The target is the bacterial UPF0235 protein G01um101477_6.

Target sequence: MILKVKAHPKSKKRMLKKISDTAVEVWVHEEPIEGRANKAIIELLSEELEIPKSLISIKSGSASKQKSFEIQGKPKMPRDLFG

Starting nanobody, numbered sequentially: EVQLVESGGGLVQPGGSLRLSCAASGVTDGSGRMGWFRQAPGKGREFVATHKSFLRLERTNYADSVKGRFTISRDNAGNSVYLQMNSLRAEDTAVYYCLFRRLRYSVDEEKYLYWGQGTQVTVSS

Predicted structure:
């Protein structure tokens, strides 16, 4: 699937907000210097979706705050509401 | 404030079916985990089923004791969750609680997990 991301690099927050089923707004600490913010966004998406980082890649907007990421695979099976 | 309202409980014979519903109000983004725990008389709360949904990516899990008999589902808005209970047994008798758990990074983490008031399910011949 393709996910649209509005990025807020150099933020005091590390946060994700749903805009729609195909769009999110993301805050990361990292600066928007080639690849660092993008890598941080992939890590946050991987943690929240529970999908390996290797299955998440940037598709467009590498140097833009308006980005698109490709997400492959399925979330890990949740153990319960706590894990 | 998030509030969870369960419905659909009742009295049913062994082998029967029930469908539980849980509606969440006060949820701003419709994301996170929803699911069911149950508590039988004299026992602790037991996990039943969970549904994680975010960005139309979804995953479910079940307690071994209910696999193949119970099915969890969630509406498209993500604010309601359902538990279809088939082939009910006496040991399924319990108060069933709906739960909602926020996304890890979506809001302040001060209040994280919400429980409903419960709905009674009684399986008796």
């Amino acid at each position: 699937m393709i996910l649209k991301v509005k990025a807020h690099p150099k933020s005091k927050k590390r946060m994700l907000k749903k805009i729609s089923d195909t769009a999110v707004e993301v805050w990361v600490h990292e600066e928007p210097i080639e690849g660092r913010a993008n890598k941080a966004i992939i890590e946050l998406l991987s943690e929240e979706l529970e999908i390996p980082k290797s299955l998440i890649s940037i598709k467009s907007g590498s140097a833009s705050k308006q980005k698109s990421f490709e997400i492959q695979g399925k979330p890990k099976m949740p153990r319960d509401l706590f894990g | 404030e998030v509030q969870l309202v369960e419905s659909g409980g009742g009295l049913v014979q062994p082998g029967g079916s029930l469908r539980l519903s849980c509606a969440a109000s006060g949820v701003t983004d419709g994301s996170g985990r929803m699911g069911w725990f149950r508590q039988a008389p004299g026992k602790g709360r037991e996990f039943v089923a969970t549904h994680k949904s975010f960005l139309r990516l979804e995953r479910t899990n079940y307690a071994d004791s209910v696999k193949g008999r119970f099915t969890i589902s969630r509406d498209n808005a993500g604010n309601s969750v359902y538990l279809q209970m088939n082939s009910l047994r006496a040991e399924d008798t319990a108060v069933y609680y709906c739960l909602f758990r926020r996304l890890r990074y979506s809001v302040d983490e001060e209040k994280y997990l919400y429980w409903g008031q419960g709905t009674q399910v009684t399986v008796s011949s």

All structures, and all gains or losses in binding, are computed rather than measured.

Problem 1. Binder R33 forms a salt bridge with target E50, L55 rests on target M1, L3, D21 and V24, and L103 meets target E48. What does R33N/L55M/L103F do?

Solution. Predicted binding is weaker, so the starting design remains the parent. No reliable pose emerges, and the swaps cannot be judged separately.

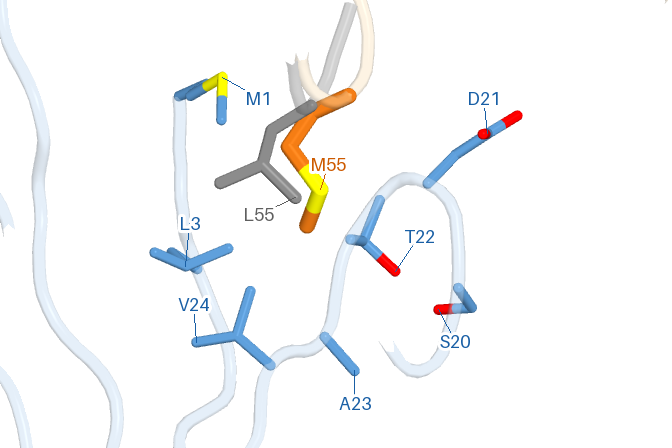
L55M near target M1, L3, D21 and V24, with the old side chain gray, the new orange and target residues blue. These views use one predicted model apiece and draw its polar contacts as dashes; a bond that most other predictions lack is treated as absent in the text.

Problem 2. Binder L57 contacts target M1, L49 and P75, while R104's backbone hydrogen-bonds to target E48. How does L57D/R104Q fare?

Solution. It is predicted to bind worse, with an uncertain pose. Burying aspartate among nonpolar groups may be costly.

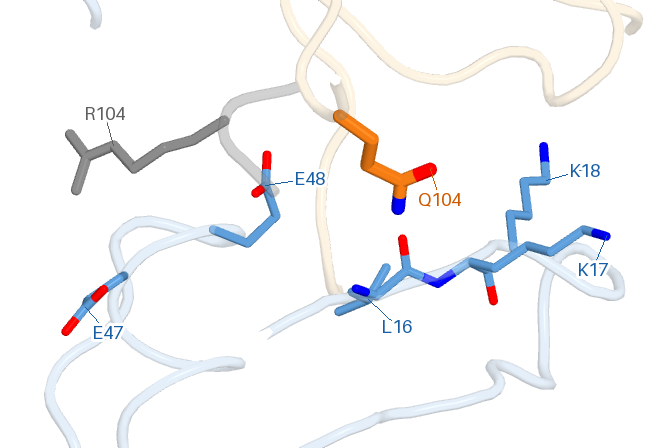
R104Q near target L16, K18 and E48, overlaid on the parent's pose.

Problem 3. What if R33W alone replaces the arginine paired with target E50?

Solution. The swap is predicted to be harmless, but the parent stays. Tryptophan lies against target P78 and L81, perhaps compensating for the lost salt bridge.

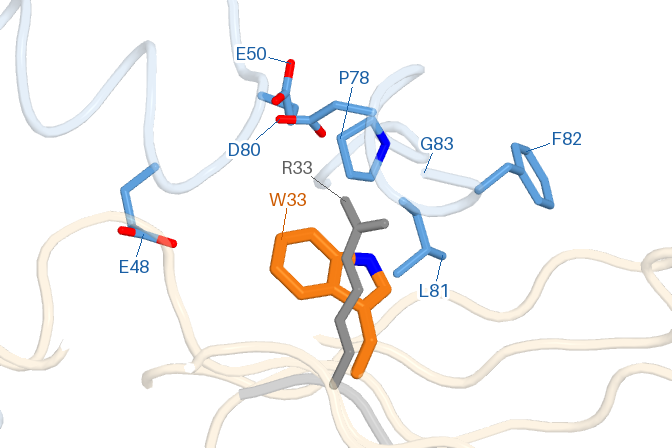
R33W near target E50, P78 and L81.

Problem 4. Binder L103 leans on target E48. What follows from L103E?

Solution. The predicted effect is negative, and the parent stands. The pose is unreliable, but glutamate plausibly disrupts leucine's fit and repels target E48.

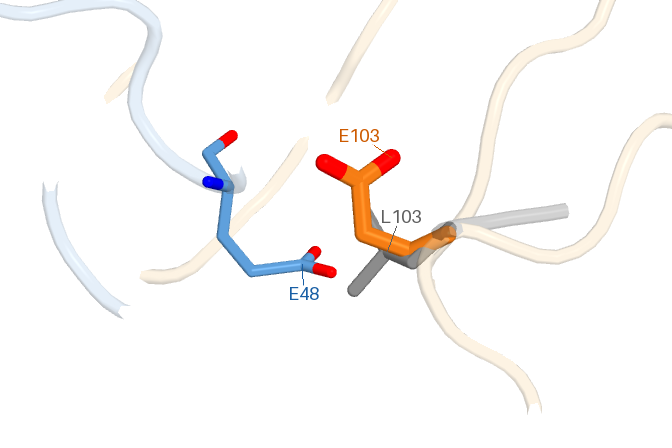
L103E beside target E48.

Problem 5. Binder L55 covers the patch around target L3, and E58 grazes target P75. What about L55N/E58D?

Solution. The pair is predicted to be harmful and is dropped. With no dependable pose, asparagine's polarity on a largely nonpolar patch is only a suspect.

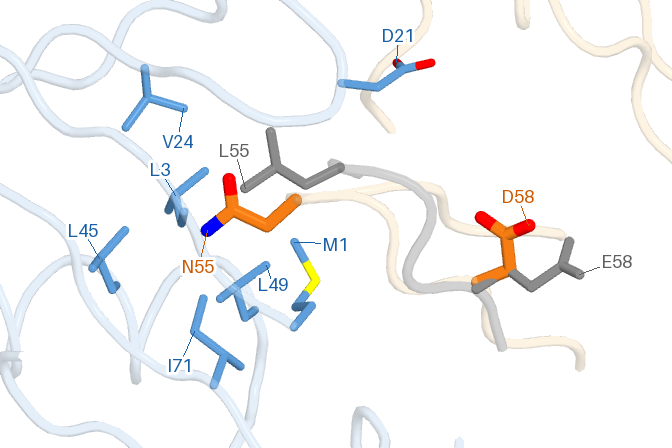
L55N/E58D with target M1, L3 and V24, overlaid on the parent's pose.

Problem 6. Binder D29 brushes target K18, and L103 touches target E48. How does D29F/L103F compare?

Solution. Predicted binding weakens, leaving the parent in place. The pose is too uncertain to show whether either ring is a poor fit.

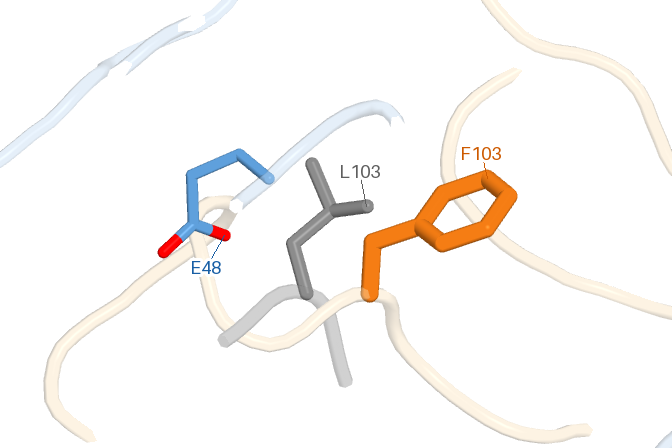
L103F beside target E48.

Problem 7. Binder T50 meets target P78, and L103 meets target E48. Y105 hydrogen-bonds to target R14, L16, E47 and E48 and lies against L44. What does T50H/L103F/Y105G do?

Solution. This variant is predicted to bind worse and has no trustworthy pose. Glycine removes a well-connected side chain, a likely but unisolated cause.

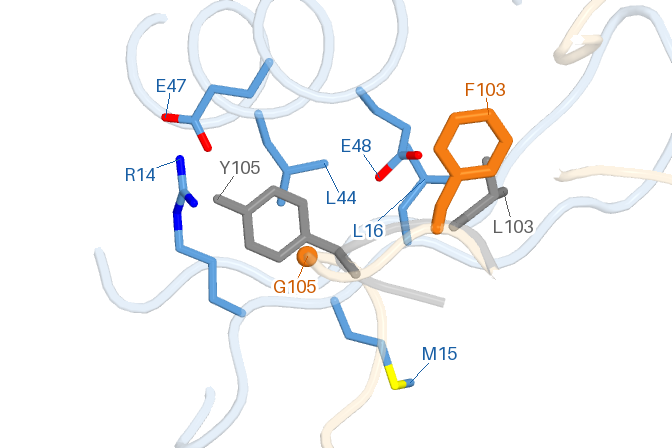
Y105G/L103F near target R14, L44, E47 and E48, overlaid on the parent's pose.

Problem 8. Binder D29 skims target K18, while K52 bonds to target E50 and the backbone of E48. What comes of D29S/K52I?

Solution. The predicted effect is negative, so the parent is retained. Isoleucine cannot make lysine's polar bonds and may offer nothing in exchange, though the pose is unresolved.

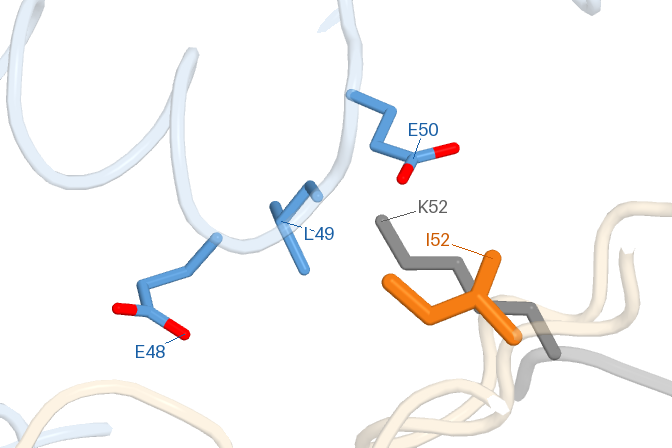
K52I near target E48, L49 and E50.

Problem 9. Binder F54 nestles against target L16, K18, E48 and L49, while E58 just reaches target P75. How does F54E/E58D fare?

Solution. Predicted binding is weaker, with no convincing pose. Exchanging the ring for a negative charge beside target E48 probably costs more than shortening E58.

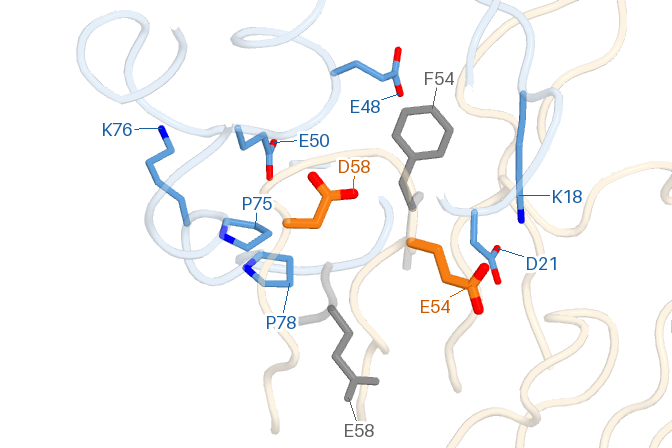
F54E/E58D with target K18, E48 and P75, overlaid on the parent's pose.

Problem 10. Binder L55 sits by target L3 and V24, whereas L99 has no stable contact. What does L55Y/L99F change?

Solution. The swaps are predicted to be harmful and are discarded. Either ring could cause crowding, but the uncertain pose cannot say.

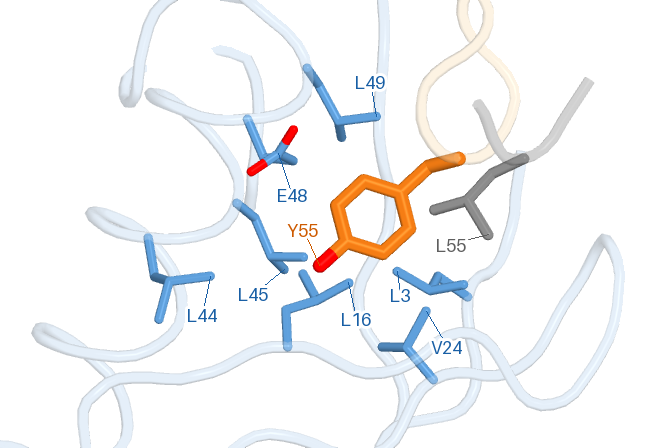
L55Y near target L3, L16 and V24, overlaid on the parent's pose.

Problem 11. The backbones of binder R104 and Y105 bond to target E48, and the tyrosine touches target L44 and E47. What about R104L/Y105G?

Solution. It is predicted to bind worse, and the parent holds. Though no pose is reliable, glycine may both empty the tyrosine's site and loosen the CDR3 loop.

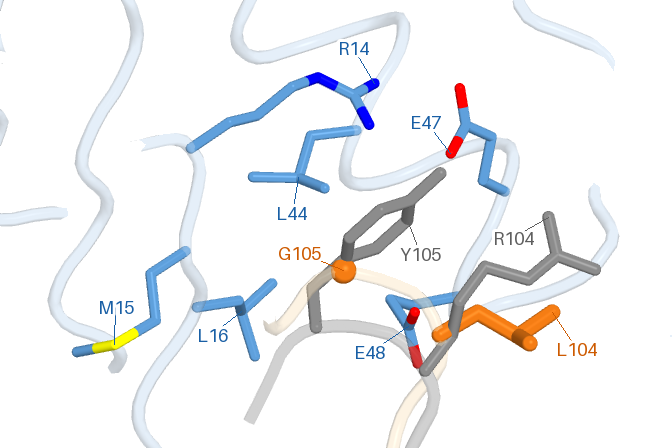
R104L/Y105G near target R14, L44, E47 and E48.

Problem 12. Binder L57 touches target M1, L49 and P75. R59 runs along target P75, K76 and M77, hydrogen-bonding to the P75 backbone. What does L57F/R59L do?

Solution. Predicted binding is stronger, and this becomes the parent. F57 keeps leucine's partners and adds target I51, while L59 gives up the hydrogen bond and contacts target P75, M77 and P78. Together they probably cover this nonpolar surface more fully.

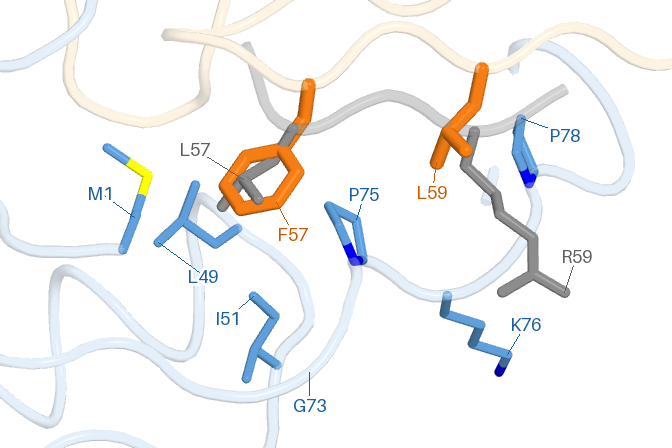
L57F/R59L near target M1, L49, I51, P75 and P78.

Problem 13. Binder K52 pairs with target E50, and D108 grazes target M15. How does K52F/D108Q compare?

Solution. The predicted effect is positive, and both swaps carry forward. F52 settles on target P75 and M77, and Q108 on target K13 and M15. A flat ring may find packing that the branched isoleucine of round 8 could not, although glutamine could also supply the gain.

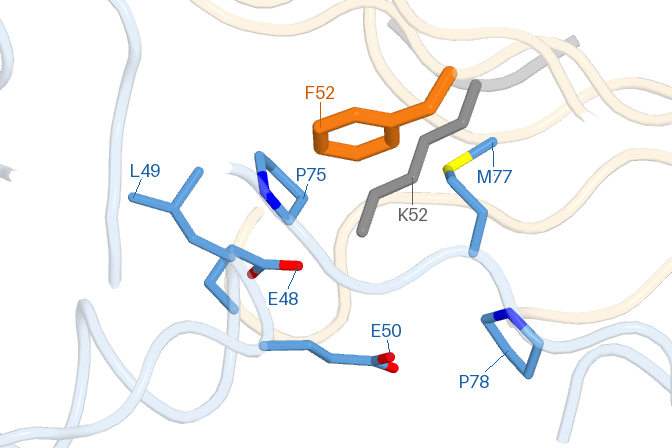
K52F near target E50, P75 and M77.

Problem 14. Binder F52 rests on target P75 and M77, and Y105 spans target R14 to L16, L44, E47 and E48. What follows from F52R/Y105G?

Solution. Predicted binding is far weaker, so the parent stays. There is no credible pose, but losing both aromatic rings likely strips packing from separate sites.

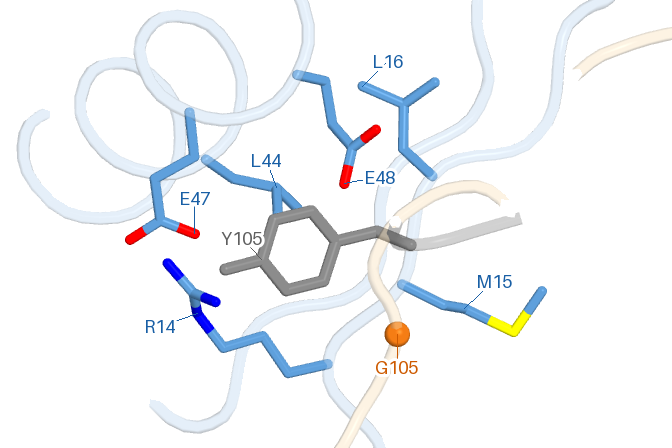
Y105G near target R14, M15, L44 and E47.

Problem 15. Binder F52 again starts on target P75 and M77. R56 contacts target M1, D21 and T22, with a backbone bond to D21. What does F52R/R56L do?

Solution. The variant is predicted to bind worse and is set aside. R52 bridges to target E50 and bonds to the E48 and L49 backbones, while L56 keeps its neighbors but loses the backbone bond. The new polar bonds apparently cannot repay the contacts lost.

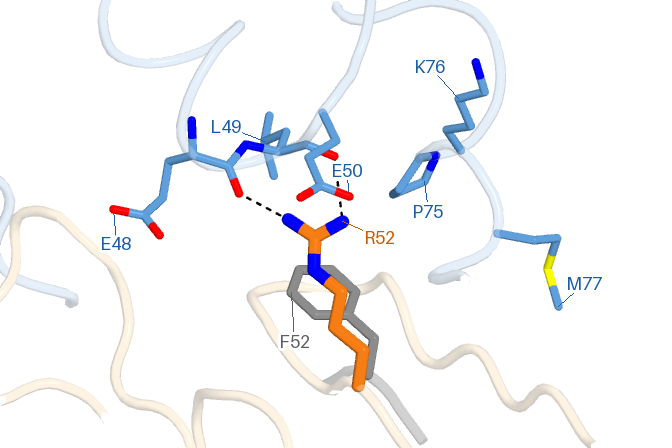
F52R near target E48, E50, P75 and M77.

Problem 16. Binder R33 now engages target E50, F82 and the K76 backbone. What does R33W do in this parent?

Solution. The swap is predicted to be helpful and is kept. W33 lies along target K76, M77 and P78, and binder F47 gains contact with target M77 and F82. The contrast with round 3 suggests that the intervening swaps, perhaps F52 and L59, create a better setting for tryptophan.

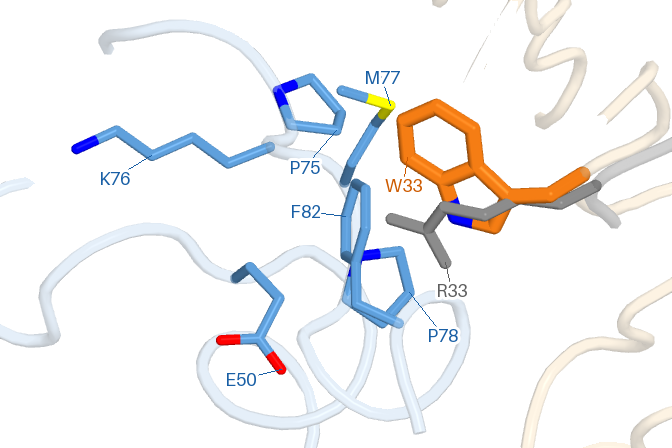
R33W near target E50, K76, M77 and P78.

Problem 17. Binder R56 touches target M1, D21 and T22, while E58 and V107 lack stable contacts. How does R56L/E58D/V107L fare?

Solution. Predicted binding strengthens, giving a new parent. L56 preserves arginine's contacts, including the backbone bond to target D21, and D58 and L107 make no lasting contact. The contacts do not explain the gain, but it makes F52R the likelier cause in round 15.

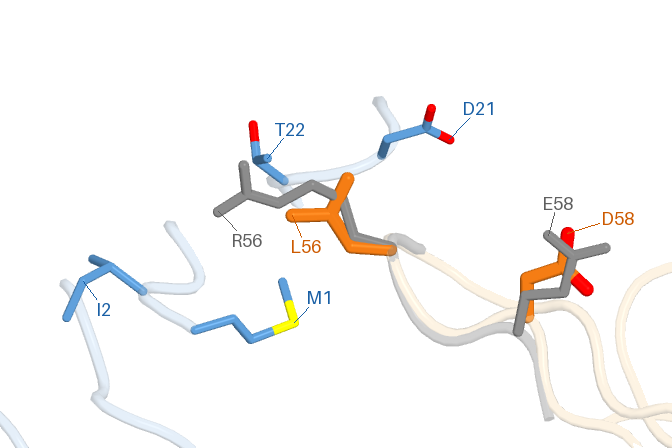
R56L/E58D with target M1, D21 and T22.

Problem 18. Binder W33 covers target K76 to P78, and L55 meets target L3 and D21. What comes of W33L/L55M?

Solution. It is predicted to bind far worse. L33 only skims target M77, P78 and L81, whereas M55 adds target M1 and V24. Binder Y112 also loses its hydrogen bond to target D80. Removing the broad ring is the likelier cause, though methionine may contribute.

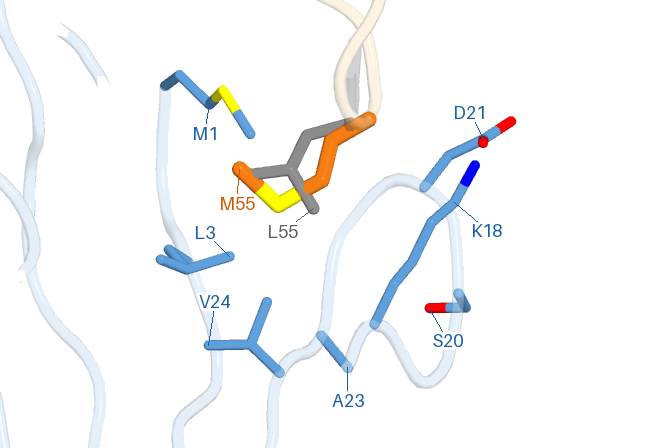
L55M near target M1, L3, D21 and V24.

The best design comes from round 17. It carries R33W/K52F/R56L/L57F/E58D/R59L/V107L/D108Q, has a confidently modelled interface and is predicted to bind far better than the start.

Final sequence: EVQLVESGGGLVQPGGSLRLSCAASGVTDGSGWMGWFRQAPGKGREFVATHFSFLLFDLTNYADSVKGRFTISRDNAGNSVYLQMNSLRAEDTAVYYCLFRRLRYSLQEEKYLYWGQGTQVTVSS

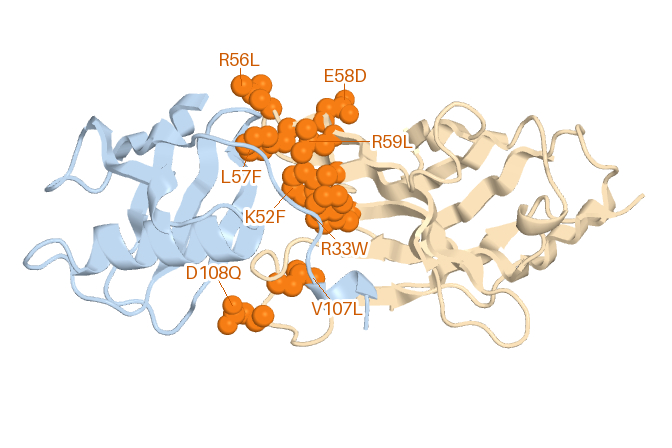
The final complex, with the target pale blue, the binder pale orange and changed side chains as orange spheres.

The predictions favor broad nonpolar coverage of this target. Binder W33, F37, F47, F52, F57 and L59 supply rings and aliphatic bulk along target P75 to F82, with F52 and F57 also reaching target L49. Binder F54 covers target L16 and L49, while leucines suit binder 55 and 56, around target M1, L3 and D21. In CDR3, they favor keeping L103 against target E48 and Y105 against target R14, L44 and E47, with the backbone bonds of R104 and Y105 intact. Polar contacts complete the modelled interface, with binder R101 and Y112 at target D80 and Q108 beside target K13.

They disfavor acids at binder 54, 57 and 103, glycine at 105, leucine at 33 and replacements for L55, although only L103E was tested alone. A salt bridge to target E50 appears dispensable when an aromatic ring can pack nearby instead.